# A nanobody against an actinomycete response regulator

An arginine near the end of a helix marks this site on a two-component system response regulator from Actinomycetes. It shares a mostly helical surface with a glutamate and a patch of valines and leucines. Both the structures and the effect of each mutation on binding are computed, not measured.

Target sequence: MTALHRVADGGTAIDPEVVAQLFARTRPDNNLDRLSPRGRVVLALMAEGLGNTAVAERLVVTEGAVHKHIRNIFAKLGLAPTDRTDRRVAAVLHYLDDAQRRA

Starting nanobody: QVQLQESGGGLVQAGGSLRLSCAASGSTSRINQGGWYRQAPGKQREFVAISVYGATDYAGSVKGRFTISRDNAKNTVYLQMNSLEPEDTAVYYCNVRASGRHYWGQGTQVTVSA

Predicted starting complex, target first:
Amino acid sequence: MTALHRVADGGTAIDPEVVAQLFARTRPDNNLDRLSPRGRVVLALMAEGLGNTAVAERLVVTEGAVHKHIRNIFAKLGLAPTDRTDRRVAAVLHYLDDAQRRA
Amino acid sequence: QVQLQESGGGLVQAGGSLRLSCAASGSTSRINQGGWYRQAPGKQREFVAISVYGATDYAGSVKGRFTISRDNAKNTVYLQMNSLEPEDTAVYYCNVRASGRHYWGQGTQVTVSA
């Protein structure tokens, strides 16, 4: 099996359809751009490890408002409740992956 | 250990502009969060702007007029304030996070005259 892209034809190559499938499966849903500015800030603070109380204090809002932002983040990132995935962890991983690519 | 020096405040006429600066010294740690808050006499402190890595947000009353930015090489957080209004009059405080701790500036007065 050649795991790398086949464009070079002489060394290692990856099937272009496999590459496209990997991007589709591992590409962060660019839904981070769908987040409101407040939503992006909340997600960034979650990625810093702040709990809901600390986020609320930083933004001078209620914890209820923070909970609502977090639910909206999950919805816009397409993170449905499941028994196999922690949505908060998944959202933070999406954010960190996107931040590294944009850096 | 980290000390903040705020600057750029003062008296300006309505419609004018000011740029606030908040420079951190004492530590070599990079600033990864910066924020601005303000408090008018007799009122509660209110949120103005925050920058967390590449994400920013603003209070509704200042959106489109104020811009927060950071210069990590200078360990400085800025607030560009345009189209100032008399209700922007307040003491402005910066807050930064460095080395896992939050630091507050001493405050700088901004006064906007009609």

Numbering is sequential along each chain, not an antibody scheme. In the starting model, the binder's Q33, Y37 and H102 hydrogen-bond to that arginine, the target's R58, while its N32, Y53 and R97 engage the glutamate, E48. The binder's F47, I50 and V52 cover the hydrophobic patch, and its D57 pairs with the target's R38. Each variant is built on the best design so far, the current lead.

## 1. I50→N

Predicted binding after I50→N is far worse than that of the current lead. In CDR2, the isoleucine rests against the target's V41 and L59, whereas the variant cannot be placed reliably. A polar amide probably pays to shed its water here and finds no partner.

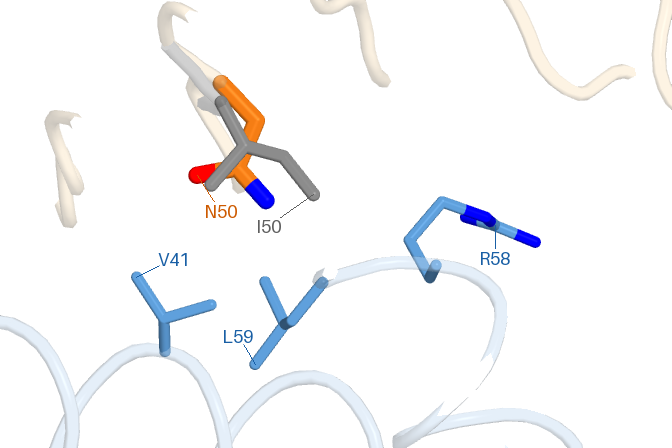
I50→N overlaid on the earlier pose near target V41, R58 and L59, with the old side chain gray, the new one orange and target residues blue. These views use one predicted model apiece and draw its polar contacts as dashes; some don't hold up in repeat predictions, and the text doesn't count them.

## 2. V52→A/Y53→M

V52→A/Y53→M, placed in the current lead, shifts predicted binding very unfavorably. These CDR2 residues normally meet the target's A44 and L45 (valine) and E48 (tyrosine), but the model now finds no dependable pose. Alanine offers less hydrophobic surface and methionine lacks the hydrogen-bonding hydroxyl, so either could be responsible.

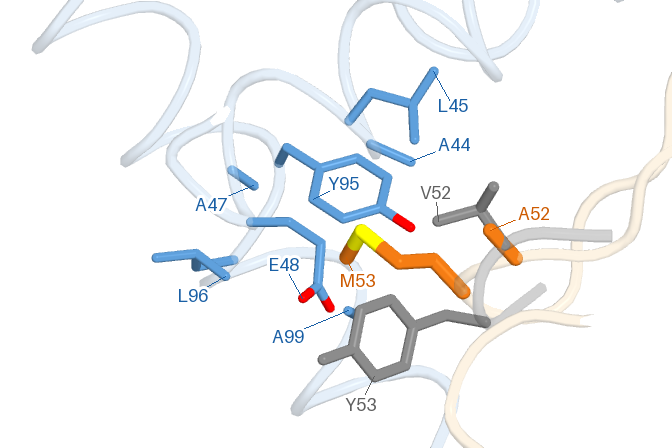
V52→A/Y53→M overlaid on the earlier pose near target A44, L45, E48 and Y95.

## 3. V52→I/Y53→R

With V52→I/Y53→R, the binder is predicted to underperform the current lead by a wide margin. Isoleucine keeps the greasy character that suits the target's A44 and L45, and arginine could in principle pair with its E48, yet no credible complex emerges. Crowding is possible, but neither mutation is isolated.

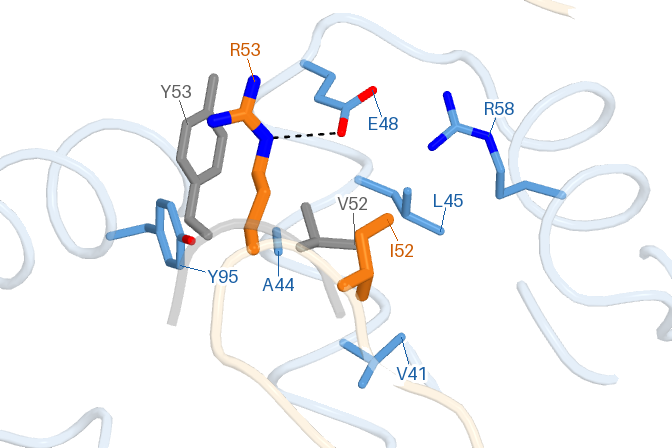
V52→I/Y53→R with target V41, A44, L45 and E48.

## 4. Y58→W

Once Y58→W is made, the binder is expected to grip the target much more loosely than the current lead does. The binder's Y58, in CDR2, only grazes the target's R38, yet tryptophan leaves the pose uncertain. So faint a contact does not explain the loss.

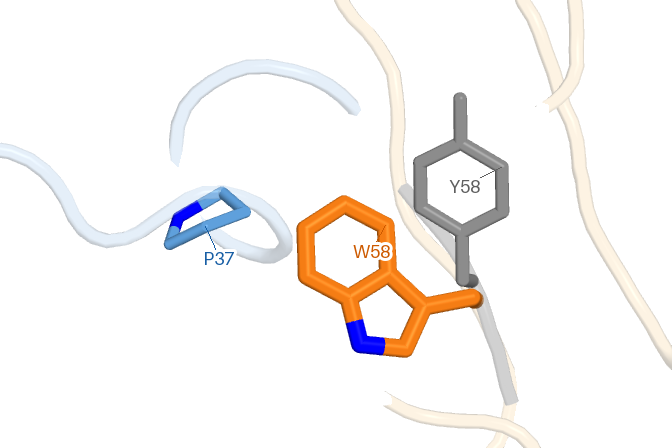
Y58→W beside target P37.

## 5. N32→H/T56→M

Following N32→H/T56→M, predicted binding is about as strong as before, and the current lead stays. In CDR1, histidine gives up the asparagine's hydrogen bond to the target's E48 and finds no stable partner. In CDR2, methionine skims the target's P37 and V41, as threonine does. Elsewhere, the binder's Q33 gains contact with L45 and its D57 loses V41, so small changes may be cancelling out.

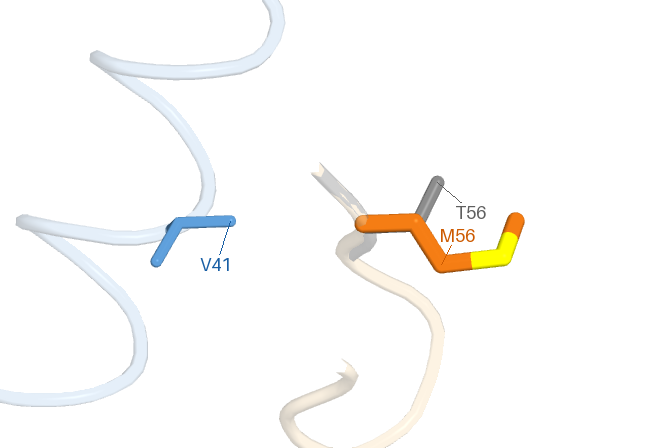
T56→M beside target V41.

## 6. V52→K

As long as V52→K is included, the binder is predicted to fall far short of the current lead. Valine sits against the target's A44 and L45; with lysine, no trustworthy pose remains. This lone mutation suggests that a long, charged side chain suits the hydrophobic patch poorly, even with the target's E48 nearby.

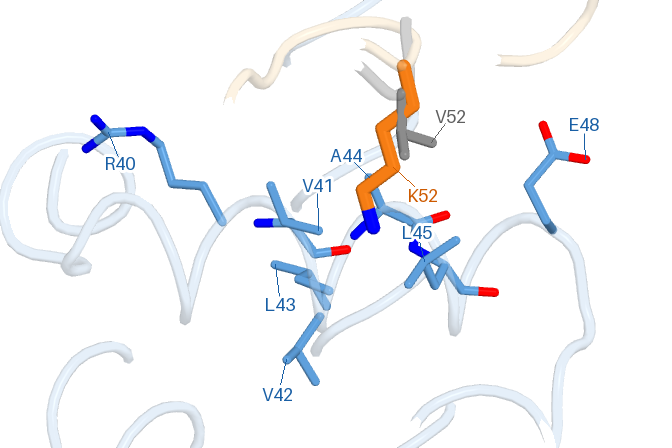
V52→K overlaid on the earlier pose near target V41, A44, L45 and E48.

## 7. Q33→D/H102→Y

Predicted binding after Q33→D/H102→Y is better, and this variant becomes the current lead. Aspartate turns a CDR1 hydrogen bond with the target's R58 into a salt bridge, though it lies near the like-charged E48. In CDR3, tyrosine loses the histidine's hydrogen bond but still leans on R58. The binder's N95 gains a backbone hydrogen bond with R58, while its Y53 loses the bond to E48 and its D57 leaves V41. Charge pairing plausibly helps, but the two mutations cannot be credited separately.

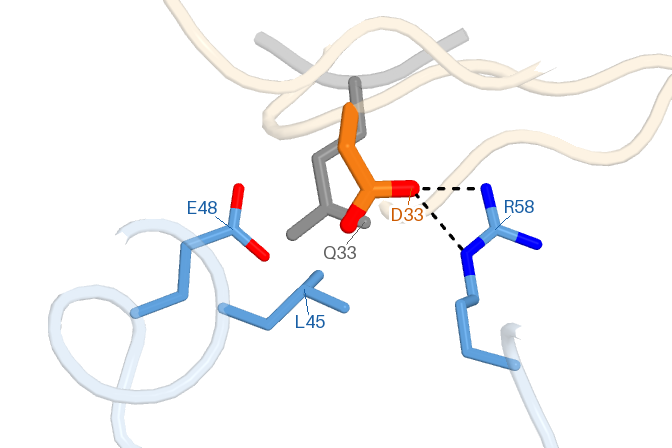
Q33→D with target L45, E48 and R58.

## 8. Y53→G

Y53→G shifts predicted binding favorably and is carried forward. The tyrosine, by now without its hydrogen bond, merely lies against the target's E48, and glycine just brushes the target's Y95. The binder's V52 gains contact with V41, suggesting that less bulk or a more flexible backbone lets CDR2 settle onto the helix.

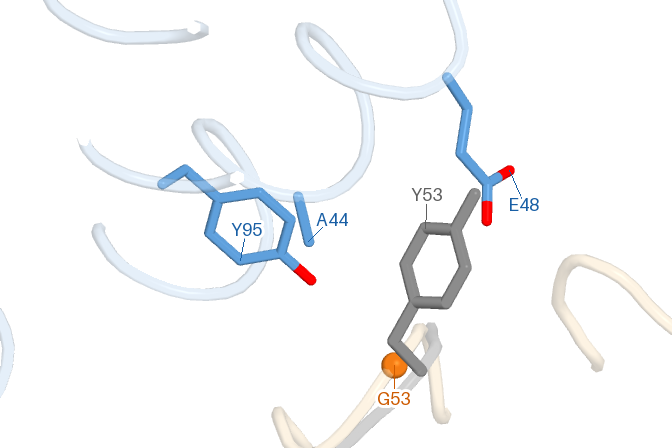
Y53→G with target A44, E48 and Y95.

## 9. R97→P

With R97→P, the binder is predicted to underperform the current lead. This CDR3 arginine forms a salt bridge with the target's E48 and touches its L50, while proline makes only glancing contact with R58. The lost charge is a likely cause, though proline may also distort the loop.

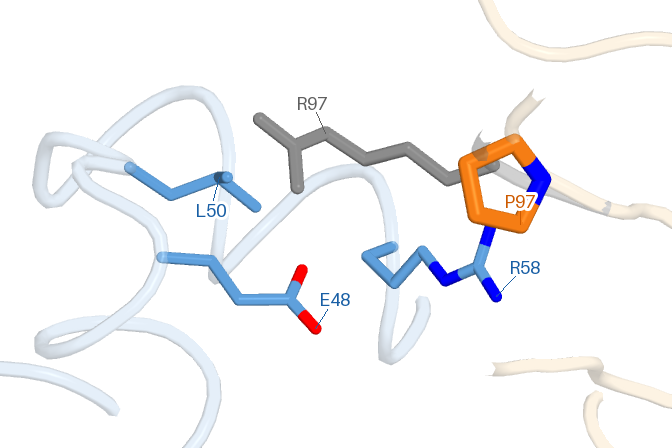
R97→P with target E48, L50 and R58.

## 10. R97→I/Y102→Q

Once R97→I/Y102→Q is made, the modelled grip is looser than the current lead's. Isoleucine contacts the target's L50 and R58 but cannot pair with E48, and glutamine keeps little of the tyrosine's contact with R58. Hydrophobic contact at binder position 97 apparently fails to cover these combined losses.

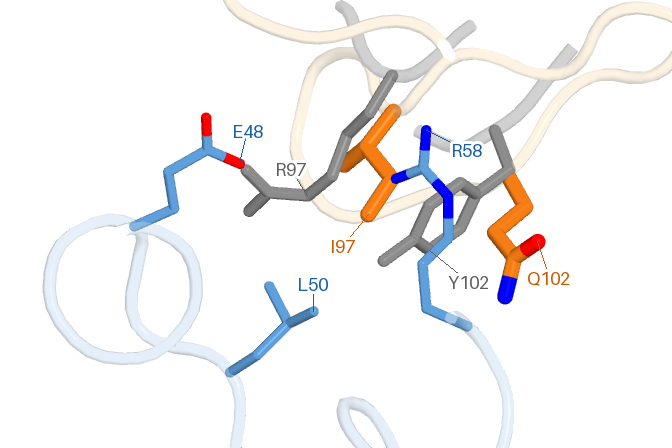
R97→I/Y102→Q with target E48, L50 and R58.

## 11. N32→S/R97→K

Following N32→S/R97→K, the binder is predicted to bind more strongly and takes over as the current lead. Serine hydrogen-bonds to the target's E48, which the asparagine by now scarcely reaches. Lysine keeps the salt bridge to E48 and adds a hydrogen bond to its backbone, but gives up L50. The binder's Y102 picks up that leucine, and its D33 nestles against R58. The slimmer pair seems to fit better around the glutamate, though each mutation's share is unknown.

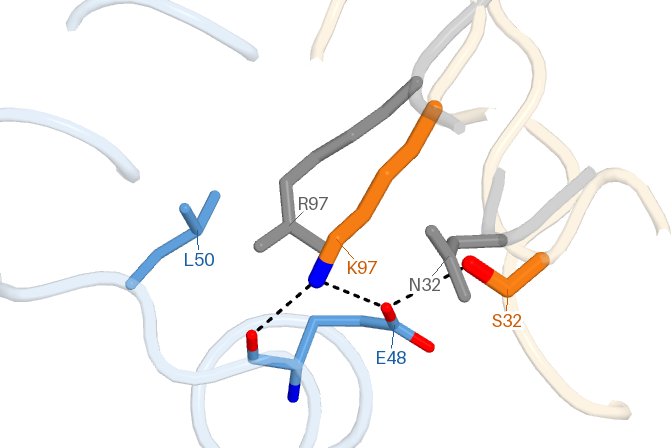
N32→S/R97→K with target E48 and L50.

## 12. G53→D/Y102→N

With G53→D/Y102→N included, the binder is expected to trail the current lead. Aspartate gains a hydrogen bond to the target's Y95, and asparagine gains one to R58, but the ring's contact with L50 and R58 disappears. The binder's S32 and Y37 lose hydrogen bonds to E48 and R58 respectively, and its D33 sits less snugly on R58 and close to E48's like charge. The new bonds seem not to repay this disruption.

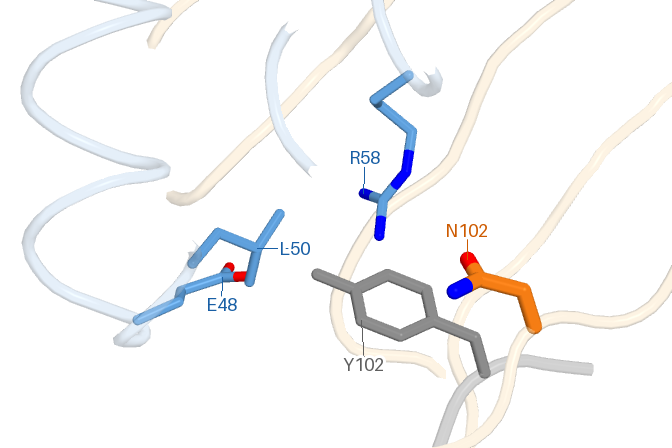
Y102→N with target E48, L50 and R58.

## 13. Y102→D

Predicted binding after Y102→D is worse than that of the current lead. Aspartate forms a salt bridge with the target's R58 in place of the ring's contact with L50 and R58. The binder's S32, D33 and Y37 suffer the same changes as in the previous variant, now with G53 intact. Tyrosine therefore appears to support the surrounding network, which an extra charge pair does not replace.

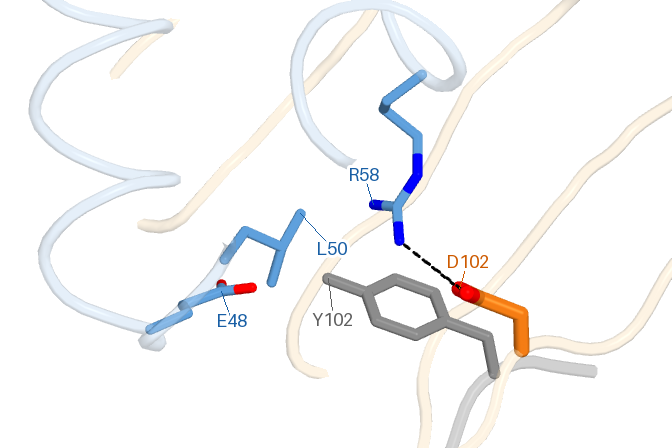
Y102→D with target E48, L50 and R58.

## 14. D33→E

D33→E, placed in the current lead, shifts predicted binding unfavorably. Glutamate preserves the salt bridge to the target's R58 but not the aspartate's close fit against it. The binder's I50 loses contact with R58, its N95 loses the backbone hydrogen bond there, and its Y102 leaves L50. One extra methylene seems enough to upset the arrangement around the arginine.

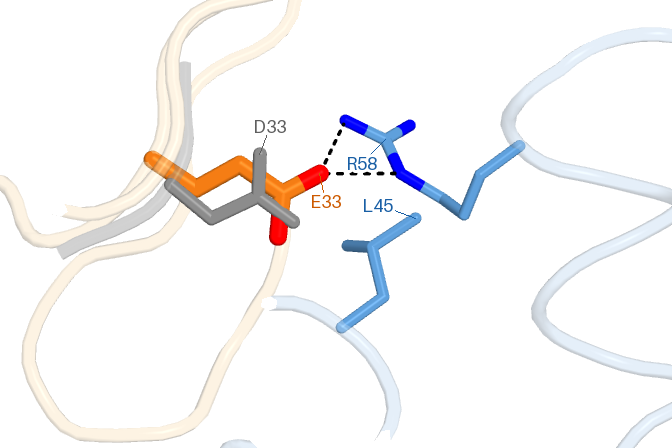
D33→E with target L45 and R58.

## 15. S32→Y/D33→Q

With S32→Y/D33→Q, the binder is predicted to underperform the current lead severely. Tyrosine finds no lasting partner where serine bonds to the target's E48, and glutamine reduces the salt bridge with R58 to a hydrogen bond. The binder's I50 also loses L45 and R58, and its V52 loses V41. Together, these larger CDR1 residues appear to unsettle the hydrophobic contacts as well.

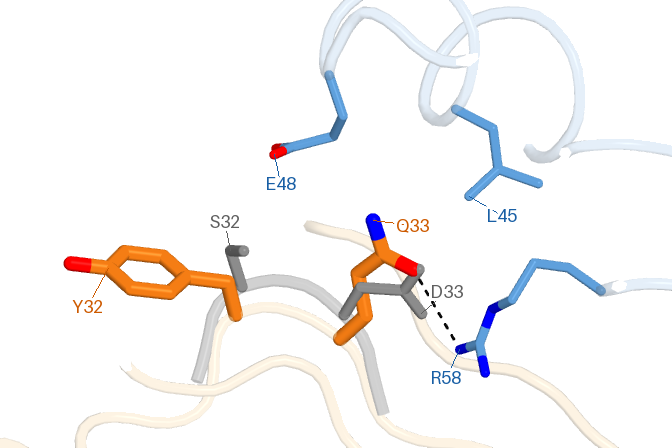
S32→Y/D33→Q with target L45, E48 and R58.

## 16. Y102→F

Once Y102→F is made, the binder is expected to hold the target more loosely than the current lead does. Phenylalanine stays against the target's R58 but loses L50. The binder's S32 loses its bond to E48, and its D33 trades close contact with R58 for contact with the like-charged E48. The tyrosine shows no hydrogen bond to the target, so its hydroxyl may matter for reach or for positioning the ring.

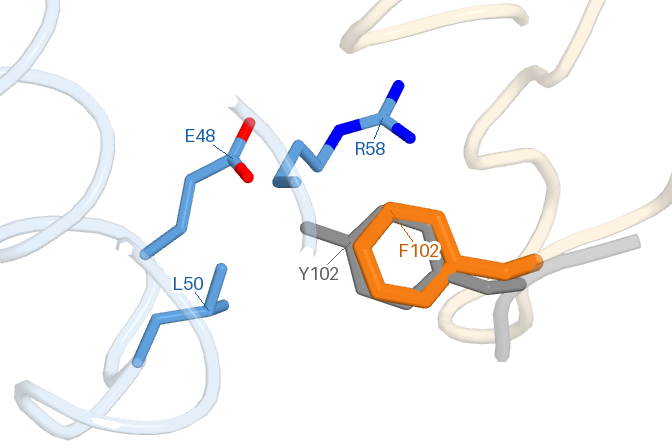
Y102→F with target E48, L50 and R58.

## 17. D57→V/K97→N

Following D57→V/K97→N, predicted binding is far weaker, and the current lead stays. In CDR2, the aspartate lies against the target's P37 and pairs with R38; in CDR3, the lysine pairs with E48. With both neutralized, no convincing pose is found. Losing salt bridges on both sides of the site is the likely cause, although their separate costs are unresolved.

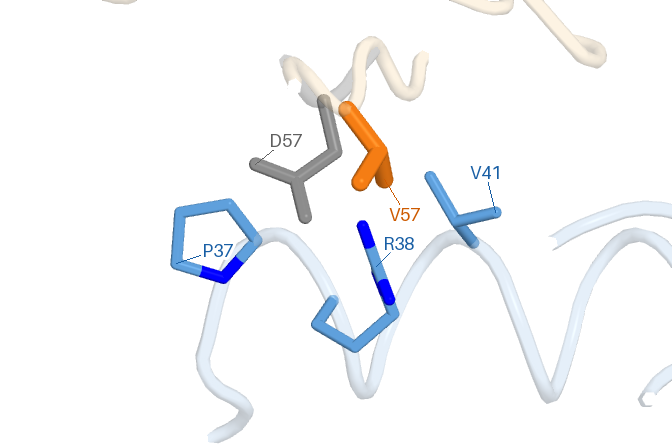
D57→V overlaid on the earlier pose near target P37, R38 and V41.

## What this target wants

The best design is variant 11, which carries N32→S/Q33→D/Y53→G/R97→K/H102→Y. Its interface is modelled with confidence, and its predicted binding is far better than that of the starting nanobody.

Final sequence: QVQLQESGGGLVQAGGSLRLSCAASGSTSRISDGGWYRQAPGKQREFVAISVGGATDYAGSVKGRFTISRDNAKNTVYLQMNSLEPEDTAVYYCNVKASGRYYWGQGTQVTVSA

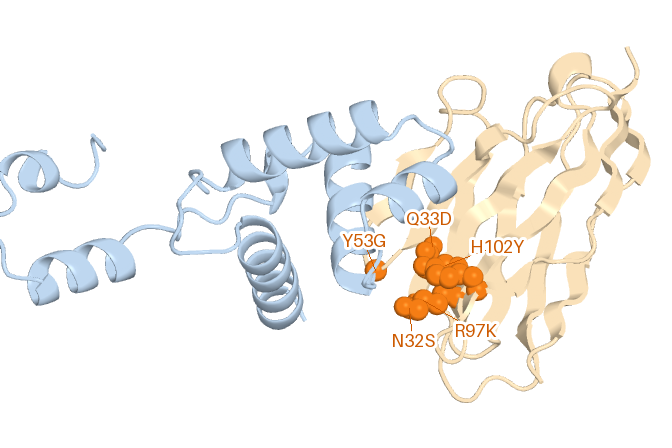
The final complex, with the target pale blue, the binder pale orange and side chains that differ from the start as orange spheres.

Around the target's R58, the predictions favor a short acid at binder position 33 and tyrosine at 102, supported by hydrogen bonds from the binder's Y37 and N95. At the target's E48, they favor a positive charge at binder position 97 and a small hydrogen-bond donor at 32, best supplied here by lysine and serine together.

On the patch formed by the target's V41, A44, L45 and L59, they favor keeping the binder's hydrophobic I50 and V52, with glycine at 53. The binder's F47 and A55, never varied, extend that contact, and its D57 supplies a salt bridge to the target's R38.

The predictions argue against asparagine at binder position 50, lysine at 52, tryptophan at 58, a longer acid at 33 and neutral residues at 97. They also disfavor trading Y102 for a small polar group, even one that gains a bond, or for the nearly identical phenylalanine.